# Mutating a nanobody against an SgcJ/EcaC family oxidoreductase

The target is an SgcJ/EcaC family oxidoreductase from Actinomycetota, or possibly one domain of it: MDEFIGLFREDAIWTTGGGKPLLGRPAIAEFTAKVLPGAMRDGTVTYEVVHVLFIRPDVAAVKVRQRYLTVDGELTGEGSPMYVMSKENGRWLLTANQNTVVAAD

The starting binder is a nanobody: QVQLQESGGGLVQPGGSLRLSCAASGFTSDDYAMRWYRQAPGEEREFVAFIFPAFGTTNYADSVKGRFTISRDNGKNTLYLQMNSLKPEDTAVYFCSATLDFFGPSWGQGTQVTVSS

In silico complex, binder last:
Amino acid sequence: MDEFIGLFREDAIWTTGGGKPLLGRPAIAEFTAKVLPGAMRDGTVTYEVVHVLFIRPDVAAVKVRQRYLTVDGELTGEGSPMYVMSKENGRWLLTANQNTVVAAD
Amino acid sequence: QVQLQESGGGLVQPGGSLRLSCAASGFTSDDYAMRWYRQAPGEEREFVAFIFPAFGTTNYADSVKGRFTISRDNGKNTLYLQMNSLKPEDTAVYFCSATLDFFGPSWGQGTQVTVSS
């Protein structure tokens, strides 16, 4: 939990794939505690960096492809988020993440 | 500890109907993208149906389109699959799954559907 929350800048924005806005680290932490089941280990999620757009040397928009995989490595879902990253004191933080659910086909 | 539980499977004749349920416990499922998959013996899991979080937009595999309907009841925290005009090729274990942004996948243990005369 603390490691996950530490990825976010204090004032970060998380918009869920369903459109719910979470504003700031306290709101993000509260939501995460509510929705994260303790046994979500039925597979993995991978993140592929599709493209990096540097807005400034220390600010980037990162297009990511998420793939949800079974324990056997079979694709069972996808996401297409945009992550805005900012470098704070030499460390890249997740400053905004806009999520998109990709319908399975 | 199981967080998703499927039920409603059984034996049915061709042309019959079944309604599957997937009860979510320990979390609020309306923020999750929810899916039904099925798996026949010796096969990989096959996508069946998808319901978009919050707005309820749906999508189906071509093989079930027009026969199956996915829905959710957020008040009961439950996902459904209404299966009509069942065929022997629909025989499989049916699984529900859930994903939410950074989190997932989560799967139930499955419920058996057998279509046989």

The target's site combines helix residues, including F4, F31 and V35, with strand residues, including W14, Y47, Y68 and N99. The binder's CDR3 reaches in among them, while CDR1 lies by F31 and CDR2 by the loops carrying G18 and V101.

Numbering is sequential along each chain, with no antibody scheme, and mutations always refer to the binder. All structures and binding changes here are computed, and none has been checked by measurement.

## Mutant 1: D31P+D101Y+F102L

D31P+D101Y+F102L is a much poorer predicted binder than the start. It removes a CDR1 salt bridge to the target's K20, a CDR3 aspartate that hydrogen-bonds to the target's W14 and N99, and the aromatic ring next door. No reliable pose emerges, and the three effects cannot be separated.

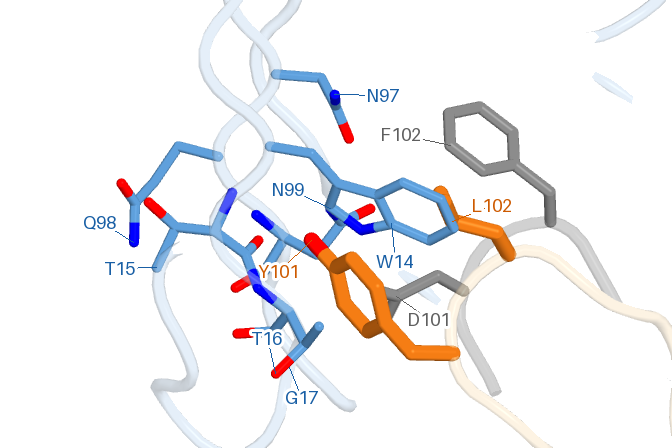
D101Y and F102L laid onto the earlier pose near target W14, T16 and N99, with old side chains gray, new ones orange and target residues blue. Dashes in these pictures mark polar contacts in a single prediction; the text counts only contacts that most of the models share.

## Mutant 2: D31N

D31N is a better predicted binder and becomes the best design so far. The aspartate paired with the target's K20 and touched its F31. The neutral asparagine instead hydrogen-bonds to the target's T16 and G18 backbone, while the binder's F27 picks up the F31 contact. An amide can donate hydrogen bonds as well as accept them, which may make up for the lost salt bridge.

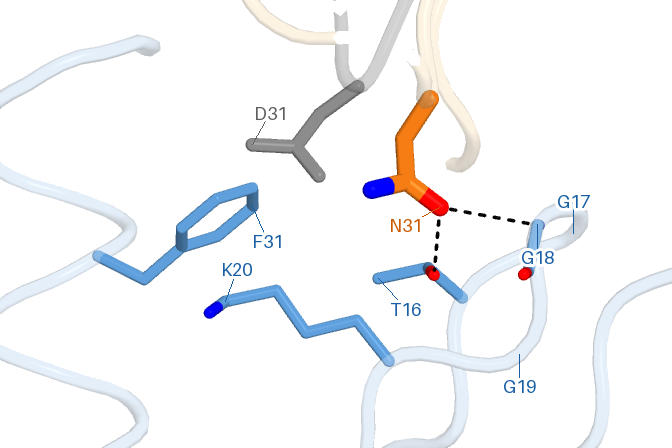
D31N with target T16, G18, K20 and F31.

## Mutant 3: F27I+F52Y+G104K

With N31 carried forward, F27I+F52Y+G104K gives a much poorer predicted binder. In CDR1, isoleucine loses the ring's contacts with the target's F31, K34 and V35. The tyrosine adds hydrogen bonds to the backbone of target G17 and G18, and the lysine rests against target A39 and G43, but the binder's N31 loses its bond to G18. New hydrogen bonds evidently do not guarantee a net gain.

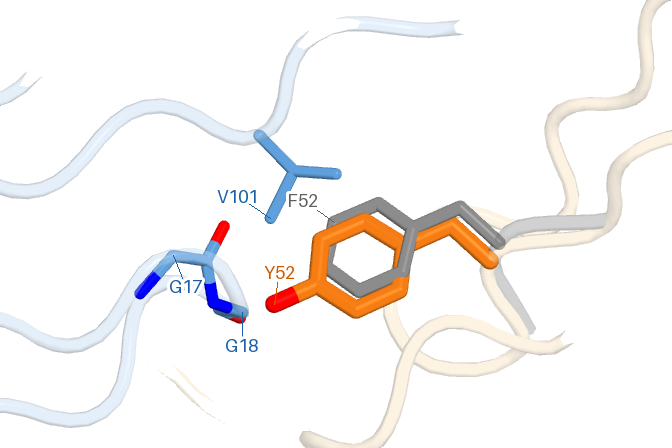
F52Y beside target G17, G18 and V101.

## Mutant 4: F27W+D101F+F103S

F27W+D101F+F103S is also a far poorer predicted binder, with no dependable placement. Phenylalanine cannot make the aspartate's side-chain hydrogen bonds, and serine is too small and polar to cover the target's F4, W14, V35 and L36 as F103 did. Either change, or the bulkier ring at 27, could be responsible.

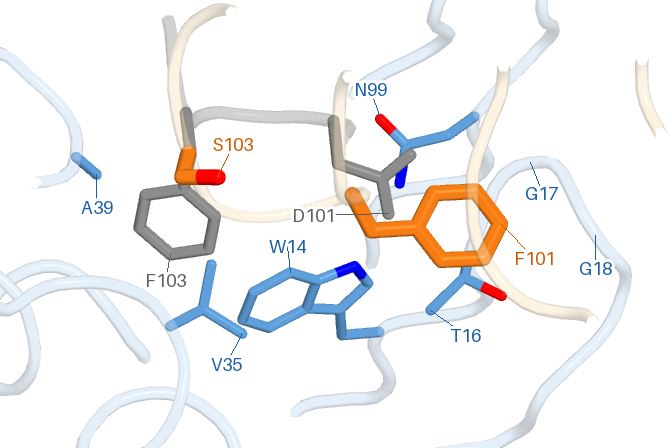
D101F and F103S laid onto the earlier pose near target W14, V35 and N99.

## Mutant 5: F102M

F102M alone makes a much poorer predicted binder. The original CDR3 ring nestles among the target's F4, F8, W14, Y47, Y83, L94 and N97. Methionine is hydrophobic too, yet the pose becomes uncertain, suggesting that this aromatic pocket prefers a flat, rigid partner.

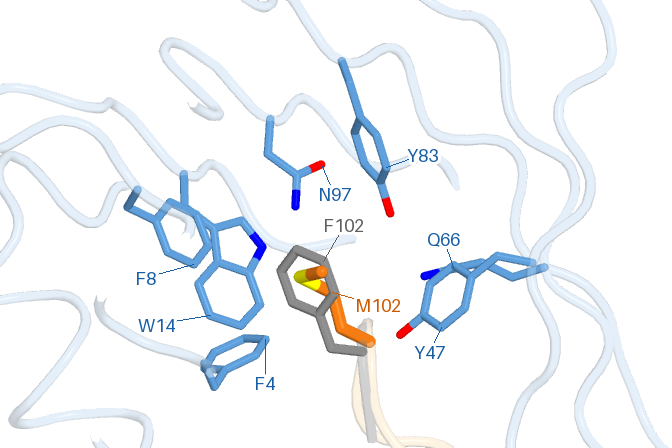
F102M among target F4, F8, W14, Y47 and Y83.

## Mutant 6: F102V

F102V yields a far poorer predicted binder, again without a trustworthy pose. Short, branched valine would probably leave much of the same pocket empty.

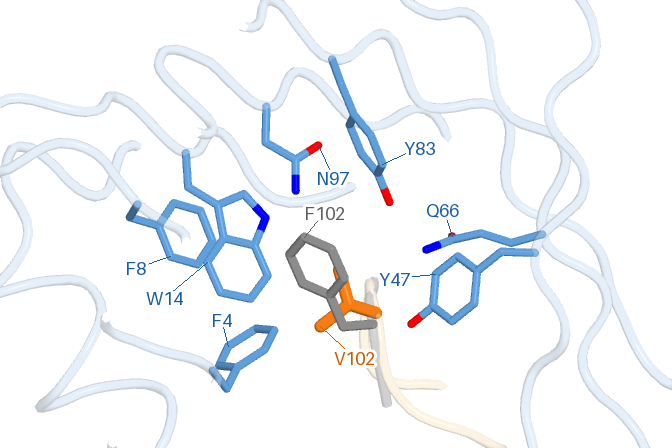
F102V with target F4, F8, W14, Y47 and Y83.

## Mutant 7: N59Y+T99E+P105Y

The combination N59Y+T99E+P105Y is a much poorer predicted binder and cannot be placed with confidence. In CDR2, N59 only grazed the target, but CDR3's T99 and P105 both leaned on the target's Y68. A charge and a large ring may fit badly where those compact residues sat.

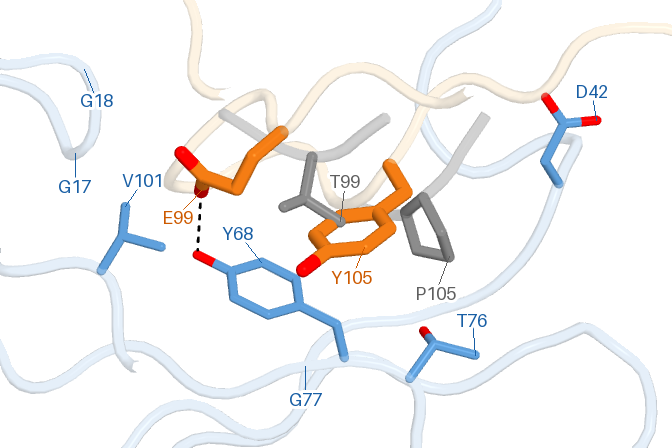
P105Y and T99E near target D42, Y68 and T76.

## Mutant 8: F27Q+R35Q+P105S

F27Q+R35Q+P105S comes out a far poorer predicted binder, its position unresolved. It gives up the ring against the target's F31 helix, the arginine that bonded to the target's V102 backbone, and the proline by the target's Y68. Any of these losses might contribute.

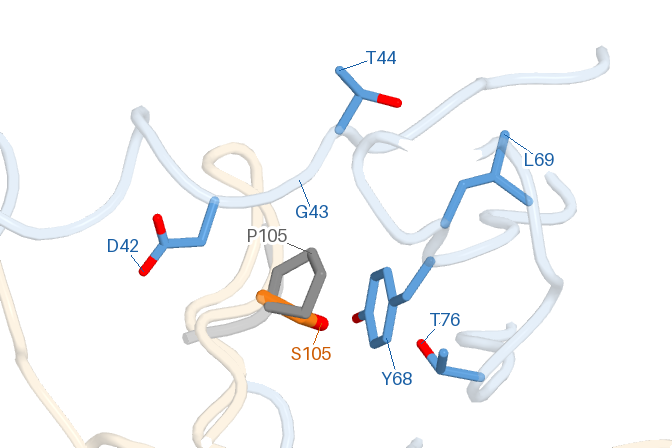
P105S near target G43, T44 and Y68.

## Mutant 9: A33V+F55H+L100I

A33V+F55H+L100I is a poorer predicted binder. Valine makes fuller contact with the target's V101, and isoleucine keeps leucine's contact with the target's F31. However, the CDR2 histidine no longer holds against target G18, and the binder's Q1 and F27 lose contacts around the F31 helix. These losses may outweigh the gains.

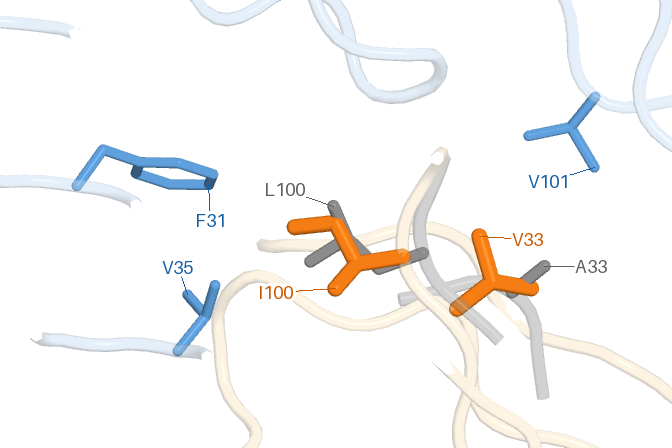
L100I and A33V with target F31, V35 and V101.

## Mutant 10: Y32F+F50I+F103L

Y32F+F50I+F103L produces a much poorer predicted binder with no settled pose. Y32 only brushed the target's V35, so the likelier costs are the two lost rings: F50 against the target's V101 and A103, and F103 against its F4, W14, V35 and L36.

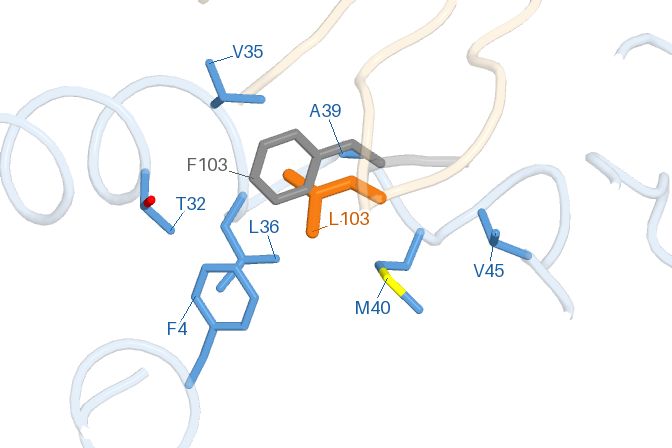
F103L near target F4, V35 and L36.

## Mutant 11: F50V+F52H+S106G

F50V+F52H+S106G is a far poorer predicted binder, and its placement is doubtful. Both CDR2 phenylalanines lay against the target's V101, and a smaller residue and a more polar one may cover it less well. S106 made little contact, though glycine could loosen CDR3.

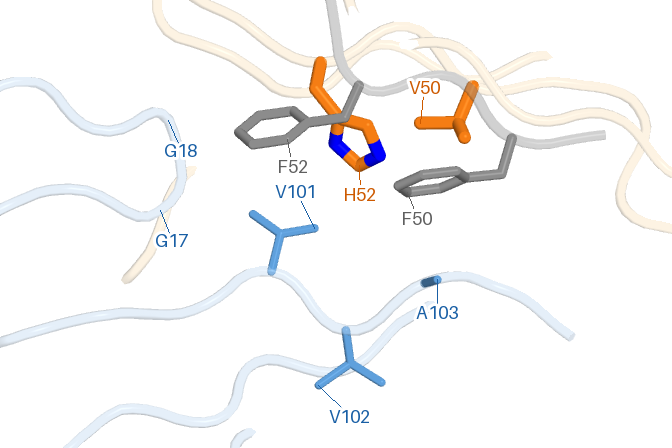
F52H and F50V near target G18, V101 and A103.

## Mutant 12: F27W+T99G+P105L

With F27W+T99G+P105L, the nanobody is a much poorer predicted binder and lacks a reliable pose. Both CDR3 residues that leaned on the target's Y68 change, and adding a glycine while removing a proline may make the loop too flexible. The tryptophan could also crowd the target's F31 helix.

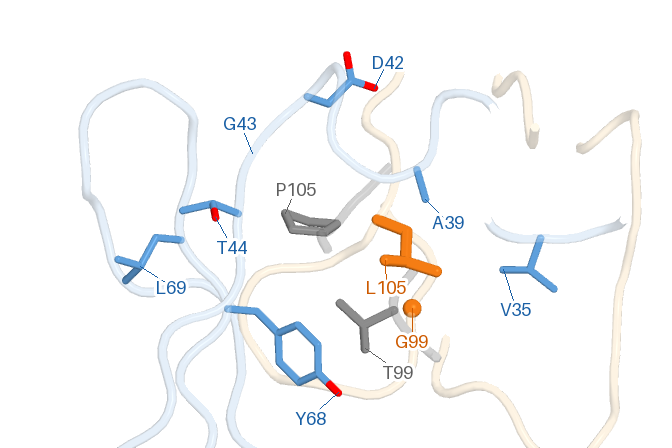
P105L and T99G laid onto the earlier pose near target G43, T44 and Y68.

## Mutant 13: F102L

F102L by itself is a far poorer predicted binder, with an uncertain pose. Leucine joins methionine and valine as a hydrophobic replacement that falls short, so the pocket seems to need the ring's size and shape. This mutation alone could account for mutant 1.

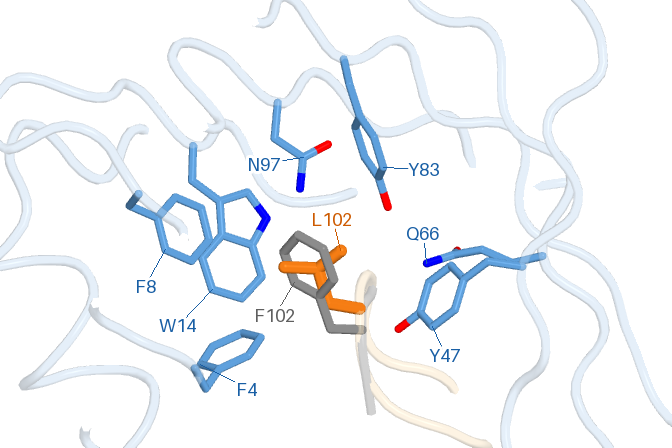
F102L among target F4, F8, W14, Y47 and Y83.

## Mutant 14: N31D+F52L+G104P

N31D+F52L+G104P is a better predicted binder and replaces D31N as the best design so far. The restored aspartate trades asparagine's hydrogen bonds for salt bridges to the target's K20 and K34, and touches its F31 and V35. The binder's Y32 gains a hydrogen bond to that V35 backbone.

Leucine keeps the contact with target V101 but releases G17 and G18. Proline hardly meets the target, so any benefit may come from stiffening CDR3. No single mutation can take the credit, and all three carry forward.

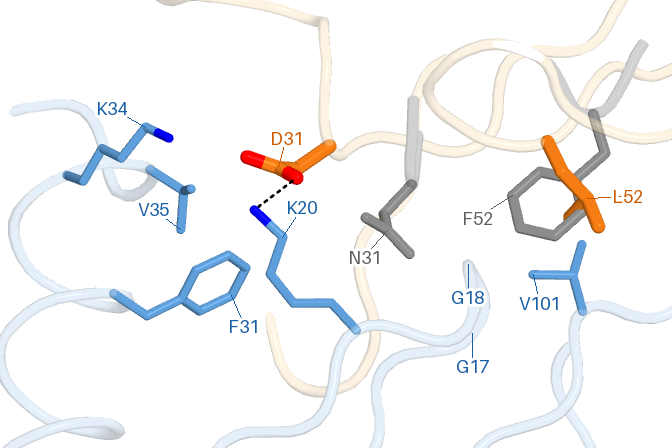
N31D and F52L with target K20, F31, K34, V35 and V101.

## Mutant 15: G26V+Y32L+S97E

On this new background, G26V+Y32L+S97E is a much poorer predicted binder. Leucine loses tyrosine's hydrogen bond to the target's V35 backbone, and valine makes no lasting contact. Glutamate still bonds to the target's T76 but lacks serine's snug fit there, and the binder's R35 loses its hold on target G77 and E78. The longer, charged side chain may disturb this edge.

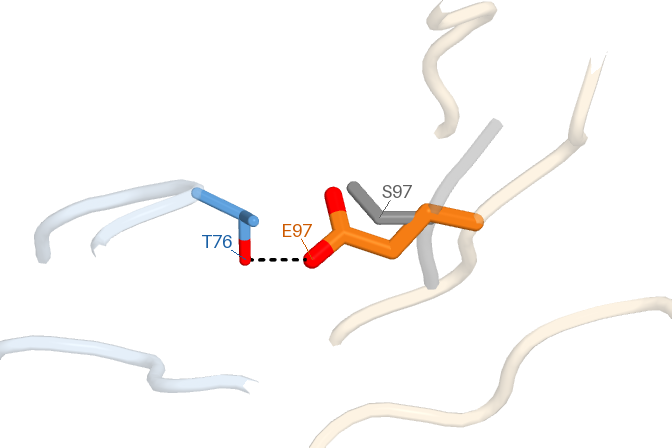
S97E beside target T76.

## Mutant 16: R35T+P53L+F103I

R35T+P53L+F103I gives a far poorer predicted binder that cannot be reliably positioned. Threonine is probably too short for arginine's bonds to the backbone of target E78 and V102. The proline against target G18 also goes, as does the ring against target W14, V35 and L36, so the cause remains open.

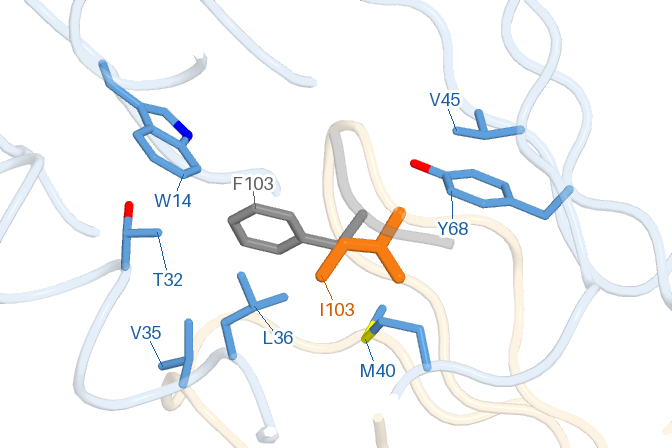
F103I laid onto the earlier pose near target W14, V35 and L36.

## Mutant 17: D101T

D101T alone is a much poorer predicted binder, with no dependable pose. The aspartate hydrogen-bonded to the target's W14, N99 and G17 backbone, while its own backbone bonded to the target's Q66 and Y68. A lone hydroxyl probably cannot stand in for the carboxylate in this network, and neither would the rings in mutants 1 and 4.

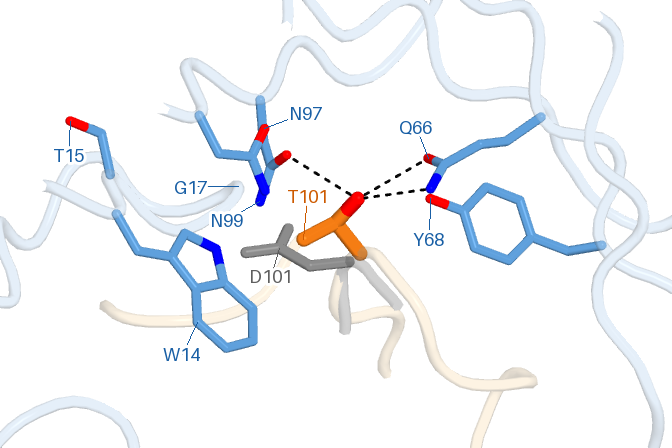
D101T with target W14, G17, Q66, Y68 and N99.

## What this target wants

The best design overall is mutant 14: QVQLQESGGGLVQPGGSLRLSCAASGFTSDDYAMRWYRQAPGEEREFVAFILPAFGTTNYADSVKGRFTISRDNGKNTLYLQMNSLKPEDTAVYFCSATLDFFPPSWGQGTQVTVSS

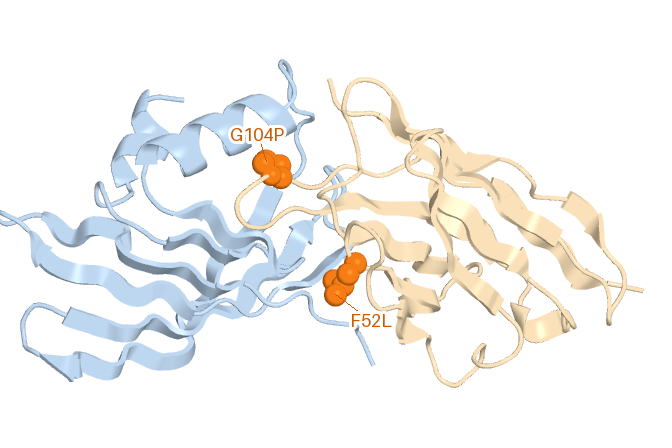
The final complex, with the target pale blue, the binder pale orange and side chains that differ from the start as orange spheres.

Because position 31 returns to aspartate, this design differs from the start only by F52L+G104P. It is a much better predicted binder than the start, with a confidently modelled interface.

Above all, the predictions favor two CDR3 residues: D101, a carboxylate for the target's W14, G17 and N99, and F102, a ring for its aromatic pocket. Single mutations argue against threonine at the first and aliphatic side chains at the second.

The evidence elsewhere comes mostly from combinations. It favors keeping the binder's F103 against the target's V35 and L36, compact T99 and P105 by the target's Y68, and hydrophobic F50 and L52 over the target's V101, along with proline at 104. At the edges, the binder's Y32, R35 and S97 supply hydrogen bonds to the target's backbone. Binder position 31 suits a small polar residue: asparagine is favored in the starting background, while aspartate reaches two target lysines in the final one.

The predictions argue against shrinking the CDR3 rings, or putting bulk or charge where small residues already fit closely.